The starting design was a nanobody (VHH) modelled against the strands and adjoining loops of a Spore coat protein U domain-containing protein from Nocardia. All structures and binding outcomes here were predicted, and nothing was measured. Residues are numbered sequentially along each chain, not by an antibody scheme.

Target: MYARNLVTSLGALAAATALASGTANAAATLTVDSARETNGNAVISVSYQCTAGLGAELSITVRATPFLGSAVNGSSLAPANCIGQPQQATVTVNPVQLFGDSATFQSGSITDITVTVLDLTLNSPVTTTKKRFDHLG

Starting design: EVQLVESGGGVVQPGGSLRLSCAASGFTSRDLTISWVRQAPGKGPEWVSSIILIVDDKMYADSVKGRFTISRDNSKNTLYLQMNSLRPEDTALYYCAKDDVERSELDRSSQGTLVTVSS

The predicted pose of the binder on its target:
């Protein structure tokens, strides 16, 4: 268990509002470019640009709804380079097994994705985006 | 380590409402996703709803969207599932569970809370 023990539970964590002096430092951008299925996993490509202190992560959560059956979820963390320059990342997200039942992401599913760039020094989101694909490719 | 315990189940008539609670020992990670999962007798587990705590992002299965609402109260370290317009097919044991990103698994943390929707 345990991802990080940086317990700070302020909503939207005022950090977002502290970043900008009239422009977001903050001119952070984040887009989900594509989502596809490979061997039962979701492969998510993102483009982003951000500035963060000593460290940042991409947090990716996928919910895929197949034509038949229940939705399948998964999450993954990956390093983020918030150095003020455009970046790309491709992250594989494994499906979450519910109580030991096997699960797979299925091609063709309606796919909802949340990606967040987390500033690990401030323990707060730099930016977040949500994207829906009509078809997991 | 987060420990989760469900409560608030009971017997209600179709169209009724219940609020389930998920008491946590503490939310120690801003990356934590907490999910409600249900399992009807003789069926496999079904994901119902999730919340991504750090961004307060809430997700729902299509079968419950518009009827169920997930929420949290940080002062009590408690998540809620407000269930409205209940139907007989909502009858199940309901569990809250954390998403273990490292293992891609949701495990039962307790015995669940039973919801029965019956005339």
């Amino acid at each position: 268990m345990y991802a990080r023990n940086l317990v700070t539970s302020l909503g939207a964590l005022a950090a977002a509002t502290a970043l900008a002096s009239g422009t977001a430092n903050a001119a952070a951008t984040l887009t989900v470019d594509s989502a596809r299925e490979t061997n039962g996993n979701a492969v998510i490509s993102v483009s982003y640009q951000c500035t963060a202190g000593l460290g940042a992560e991409l947090s990716i959560t996928v919910r895929a709804t197949p034509f038949l059956g229940s939705a399948v979820n998964g999450s993954s963390l990956a390093p983020a380079n918030c150095i003020g320059q455009p970046q790309q990342a491709t992250v594989t997200v494994n499906p979450v097994q519910l109580f030991g039942d096997s699960a797979t992401f299925q091609s063709g599913s309606i796919t909802d994705i949340t990606v967040t760039v987390l500033d690990l020094t401030l323990n707060s989101p730099v930016t977040t985006t949500k994207k829906r694909f009509d078809h997991l490719g | 380590e987060v420990q989760l315990v469900e409560s608030g189940g009971g017997v209600v008539q179709p169209g009724g409402s219940l609020r389930l609670s998920c008491a946590a020992s503490g939310f120690t990670s801003r990356d934590l996703t907490i999910s409600w999962v249900r399992q009807a007798p003789g069926k496999g587990p079904e994901w119902v709803s999730s919340i991504i705590l750090i961004v307060d992002d809430k997700m729902y299965a299509d079968s419950v969207k518009g009827r169920f609402t997930i929420s949290r109260d940080n002062s009590k370290n408690t998540l809620y599932l407000q269930m409205n317009s209940l139907r007989p097919e909502d009858t199940a044991l309901y569990y809250c569970a954390k998403d273990d990103v490292e293992r891609s698994e949701l495990d039962r943390s307790s015995q669940g809370t039973l919801v029965t929707v019956s005339s």

The binder's Val37, Pro45, Tyr95, Leu106 and Arg108 gathered around the target loop bearing Leu98 and Phe99, to which its Ser104 and Leu106 also made backbone hydrogen bonds. Binder Trp47 lay against target Arg63, Ala71 and Asn73. The binder's Ile52, Ile54, Val55 and Met59 rested on the strands, where its Asp57 formed a salt bridge with target Lys130. Each edit was made on the template, meaning the best design so far.

Changing Leu32 to Ile left the prediction about level, and the edit was not kept. Neither side chain held a steady contact with the target.

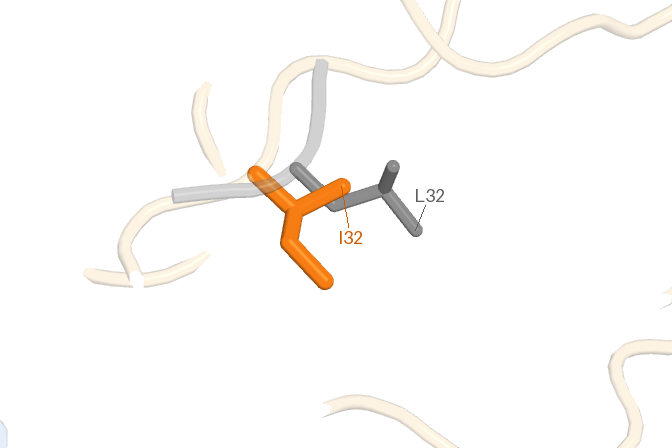
Leu32 to Ile, with the old side chain gray and the new orange; target residues, blue in close-ups, are too distant to appear here. The close-ups each come from a single predicted structure, whose polar contacts are dashed; the discussion ignores those that don't recur across predictions.

The design with Ser104 to Gly scored about the same as the template and was set aside. Its hydrogen bond to target Gln97 ran between backbones and survived removal of the side chain.

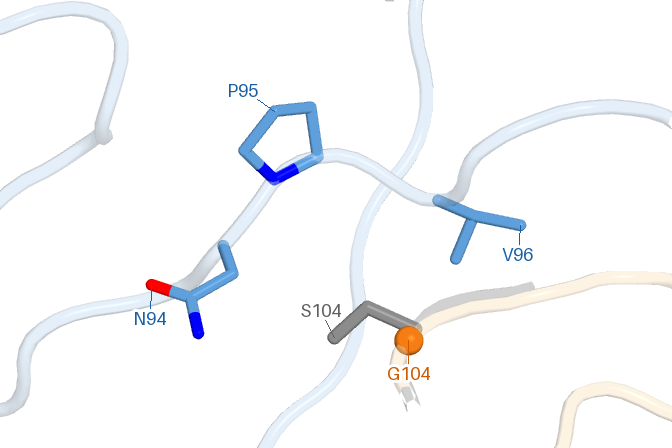
Ser104 to Gly, beside target Asn94, Pro95 and Val96.

Asp31 to Tyr made no clear difference and was not adopted. The aspartate had only grazed target Arg4, whereas tyrosine hydrogen-bonded to target Glu57 and lay against Leu77 and Leu118. Added contacts alone did not ensure a better prediction.

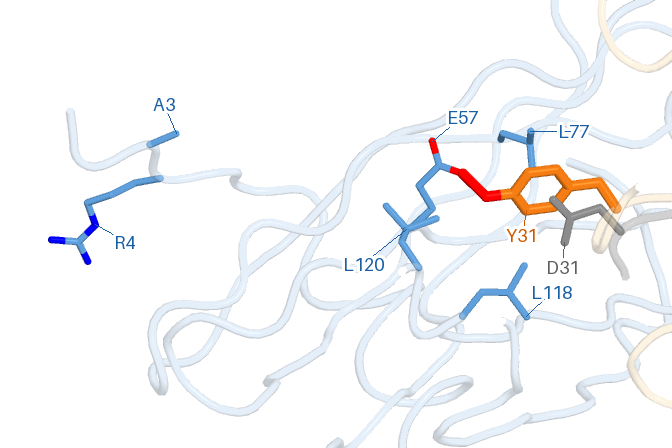
Asp31 to Tyr, with target Arg4, Glu57, Leu77 and Leu118.

With Ser29 to Asp, the design came out about even, and the template stood. Serine had made no lasting contact, and the short, charged aspartate only brushed target Asn123.

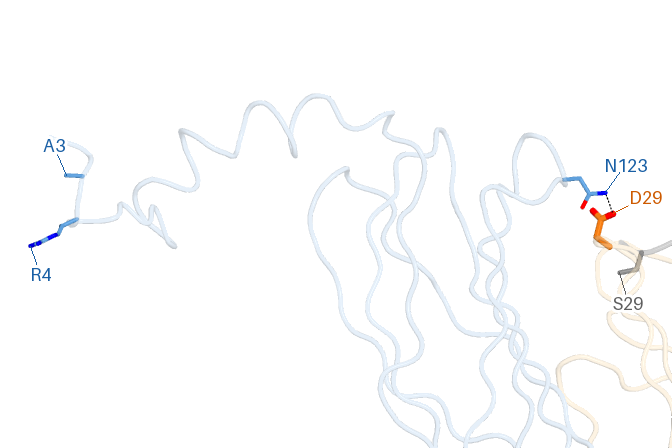
Ser29 to Asp, near target Ala3, Arg4 and Asn123.

Leu106 to Thr scored on a par with the template and was not retained. The smaller threonine gave up contact with target Val96 but still met Leu98 and preserved the backbone hydrogen bonds to Gln97 and Phe99.

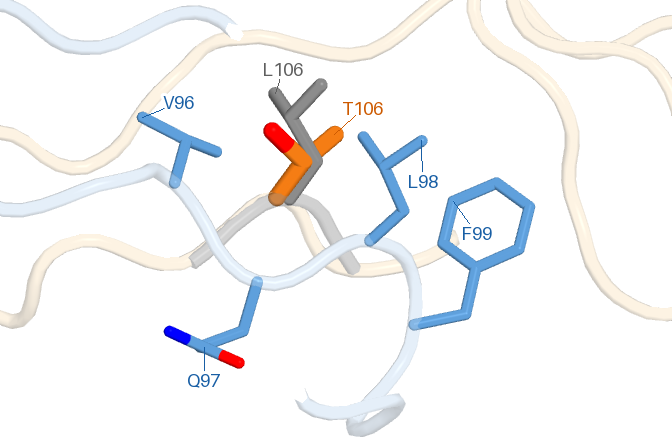
Leu106 to Thr, with target Val96, Gln97, Leu98 and Phe99.

Ser29 to Tyr came out ahead in the prediction and was carried forward. Where serine had no steady partner, tyrosine rested against target Leu120 and Asn123. Its large ring probably covered surface that serine and aspartate were too short to reach.

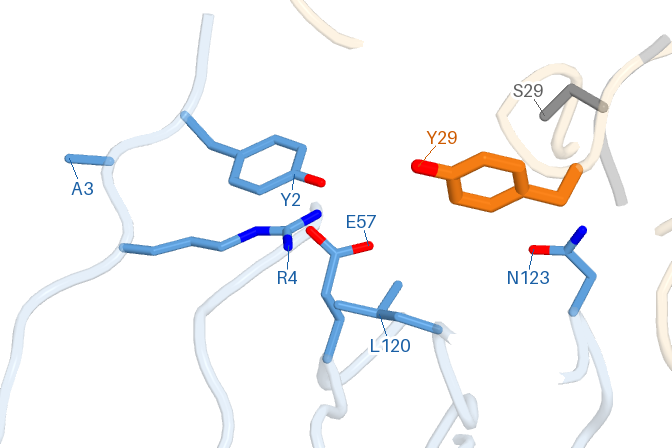
Ser29 to Tyr, with target residues including Leu120 and Asn123.

On the Tyr29 template, Leu106 to Arg scored far below its parent and was discarded. Leucine had touched target Val96 and Leu98 and made backbone bonds to Gln97 and Phe99, but arginine held no steady contact. Binder Ser104 and Val101 also lost contacts with target Gln97 and Ser76, respectively, although binder Thr33 gained a hydrogen bond to target Ser75. Since threonine had been tolerated, the likely problem was fitting a long, charged side chain against this largely nonpolar loop.

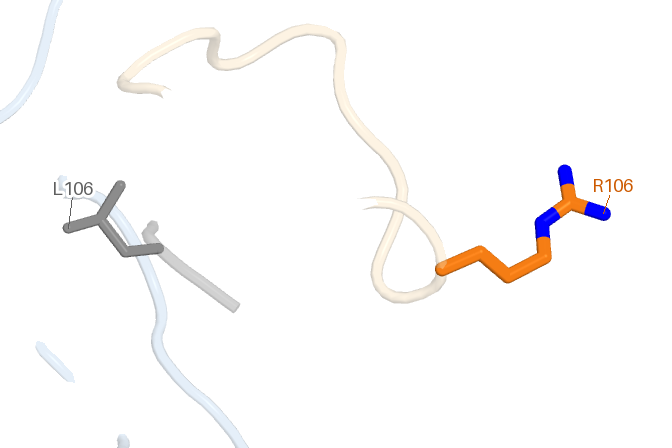
Leu106 to Arg, with the old binder laid onto the new pose and no target residue near enough to draw.

Val55 to Ile scored above the template and joined Tyr29 in the designs that followed. Valine had touched target Thr116 and Pro125, while isoleucine kept only Pro125. Packing was also lost between binder Asp57 and target Lys130, and between binder Leu106 and target Val96. The contacts did not explain the gain.

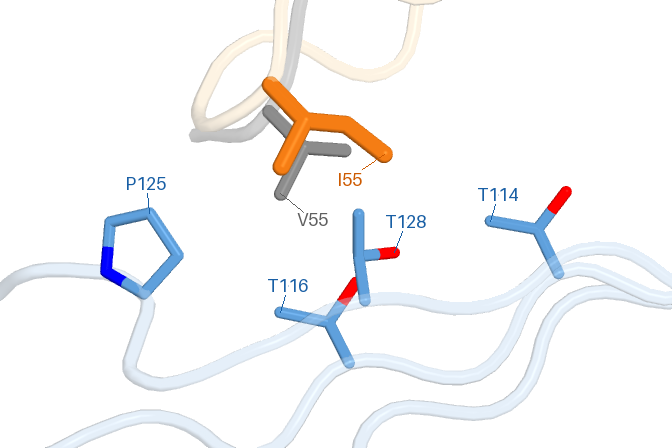
Val55 to Ile, with target Thr114, Thr116, Pro125 and Thr128.

Leu32 to Ile, repeated on this template, came out behind and was dropped. Leucine now touched target Leu77, and isoleucine reached Ser75 and Ser76 as well. Binder Asp99 gained a hydrogen bond to target Ser75, while binder Asp57 lost one to target Thr114. The branching of isoleucine near the backbone may have mattered more once this position met the target.

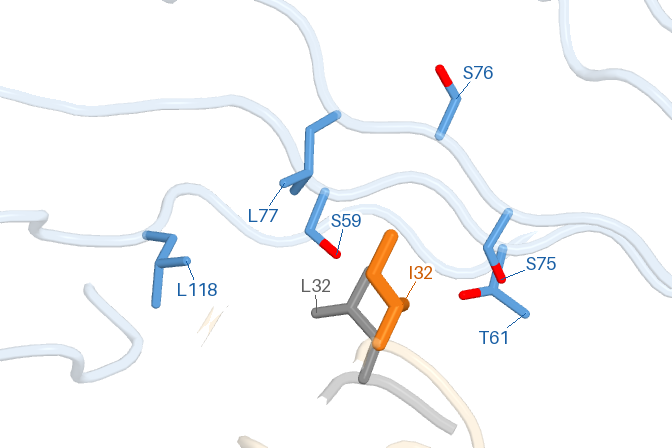
Leu32 to Ile, with target residues including Ser75, Ser76 and Leu77.

Shortening Ile54 to Val put the design below the template, so isoleucine stayed. It had spanned target Leu118, Ser124 and Pro125, of which valine reached only Leu118, suggesting that the extra carbon helped fill this patch. The hydrogen bond from binder Asp57 to target Thr114 was also lost, and new contacts with target Val96 and Gln97 did not compensate.

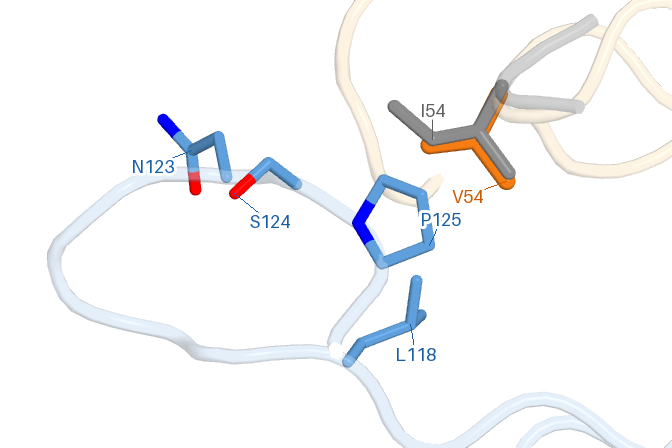
Ile54 to Val, with target Leu118, Asn123, Ser124 and Pro125.

Tyr29 to Asn fell behind in the prediction and was not kept. Asparagine preserved the contact with target Asn123 and added a hydrogen bond to it. Among other shifts, however, binder Leu106 lost its backbone bond to target Phe99. Together with serine and aspartate, this result suggested that aromatic bulk suited the position better than a small polar group.

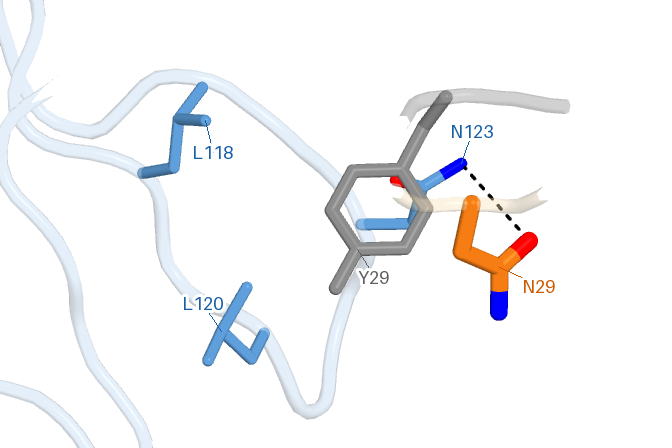
Tyr29 to Asn, with target Leu118, Leu120 and Asn123.

The design carrying Arg108 to Leu scored far below the template and was rejected. Both side chains lay against target Phe99, so the local contact did not account for the drop. The cost may have been indirect: although binder Asp99 gained a hydrogen bond, binder Asp57 and Leu106 lost theirs to target Thr114 and Phe99, and binder Met59 left target Thr61.

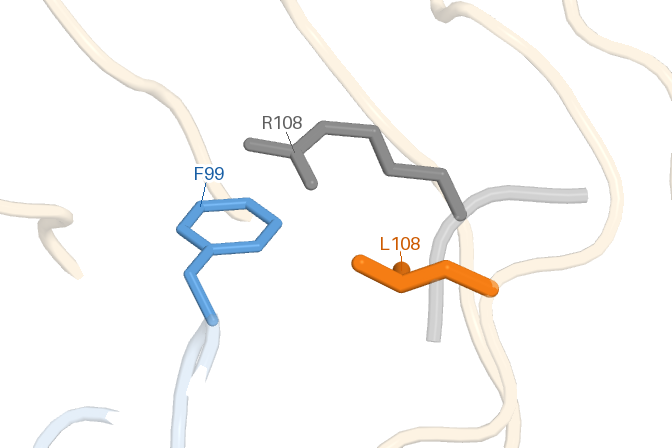
Arg108 to Leu, beside target Phe99.

Val101 to Gln came out far behind, and valine was retained. Valine had sat against target Ser75 and Ser76, whereas glutamine met only Ser75, and binder Asp57 lost its bond to target Thr114. A compact side chain seemed to fit here better than a long polar one, despite the polar serines opposite.

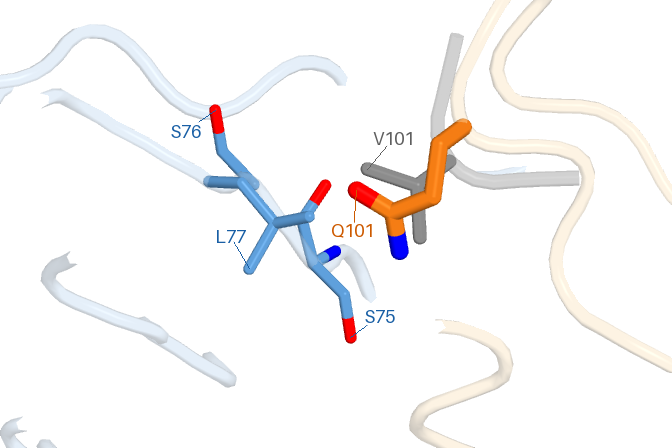
Val101 to Gln, with target Ser75, Ser76 and Leu77.

When Ser104 to Gly was repeated, it scored far below the template, which was kept. The backbone bond to target Gln97 persisted, but binder Val37 lost target Leu98 as contacts formed with target Val96 and Gln97. Glycine may have loosened the binder's loop, although the contacts did not show why the starting design had tolerated it.

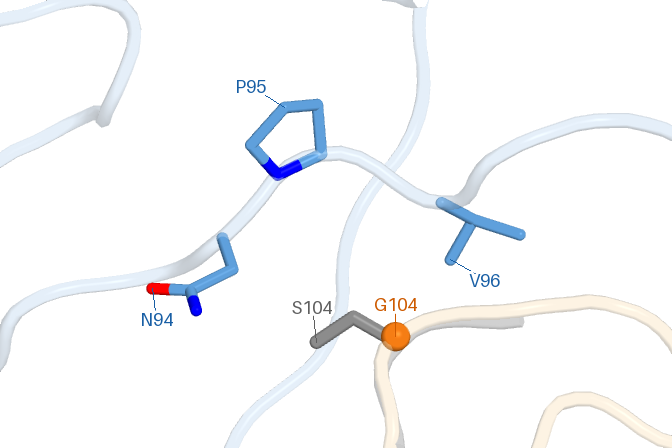
Ser104 to Gly, with target Asn94, Pro95 and Val96.

Arg30 to Ile came out behind in the prediction and was not carried forward. A salt bridge with target Glu57 gave way to simple contact with target Asn123, and binder Leu106 no longer packed against target Phe99. Loss of the charge pair was a plausible cause.

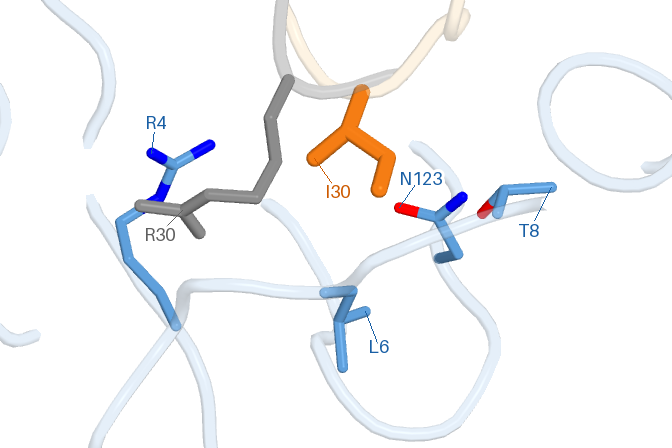
Arg30 to Ile, with the old binder laid onto the new pose, near target Arg4, Leu6, Thr8 and Asn123.

Changing Val101 to Leu gave a design that scored below the template and was set aside. Leucine kept target Ser75 but exchanged Ser76 for Leu77. Both longer replacements had thus lost Ser76, which suggested that valine's shape mattered as well as its nonpolar character.

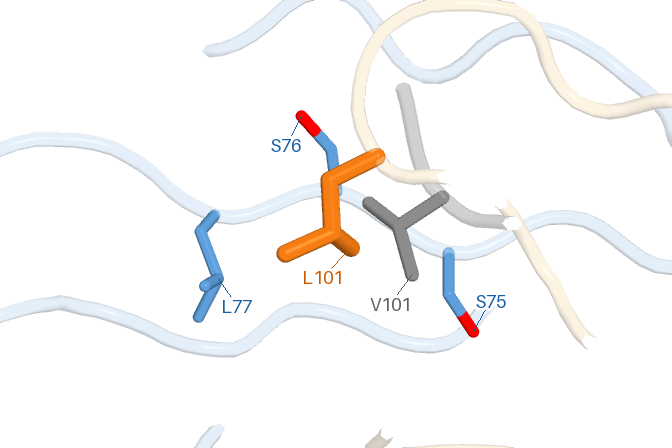
Val101 to Leu, with target Ser75, Ser76 and Leu77.

Glu105 to Arg scored above the template and was adopted. The edit reversed the charge, yet both side chains only skimmed target Val96 and Gln97, so no specific contact explained the improvement.

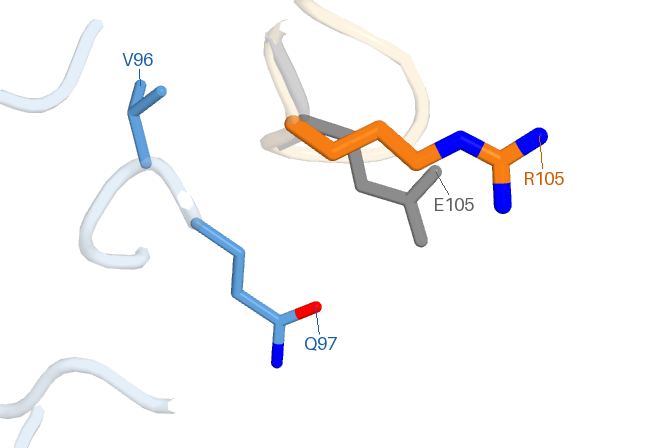
Glu105 to Arg, beside target Val96 and Gln97.

The best design overall combined Ser29 to Tyr, Val55 to Ile and Glu105 to Arg. It came out far ahead of the starting design, with a confidently predicted interface.

Final design: EVQLVESGGGVVQPGGSLRLSCAASGFTYRDLTISWVRQAPGKGPEWVSSIILIIDDKMYADSVKGRFTISRDNSKNTLYLQMNSLRPEDTALYYCAKDDVERSRLDRSSQGTLVTVSS

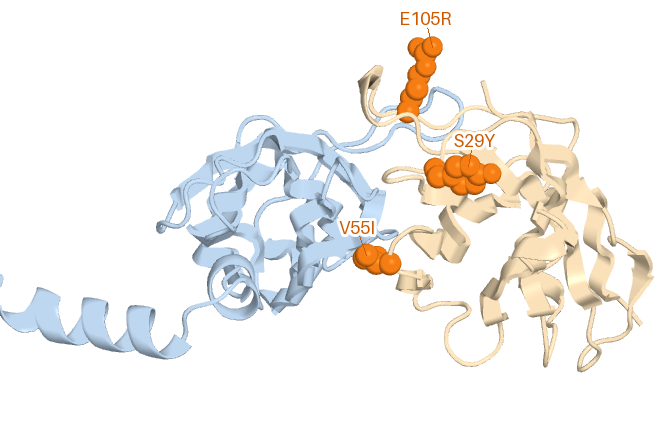
The final complex, with the target pale blue, the binder pale orange and the side chains that differ from the start as orange spheres.

The predictions favored a binder that enclosed the target's Leu98 and Phe99 with Val37, Pro45, Tyr95, Leu106 and Arg108, and paired with that loop's backbone through positions 104 and 106. Binder position 106 accepted leucine or threonine but not arginine. Leucine at 108 was very costly, as was glycine at 104 on the improved template. Across the strands, the models preferred closely fitted nonpolar side chains on the binder: isoleucine over valine at 54 and 55, but valine over leucine or glutamine at 101. Binder Trp47, Ile52 and Met59 supplied further packing but were never varied.

The favored design also paired binder Arg30 and Asp57 with target Glu57 and Lys130. Tyrosine at binder position 29 and arginine at 105 were preferred, although neither was among the final design's main contacts. Overall, the predictions favored preserving the fit around the target's hydrophobic loop and these charge pairs over simply adding contacts or hydrogen bonds.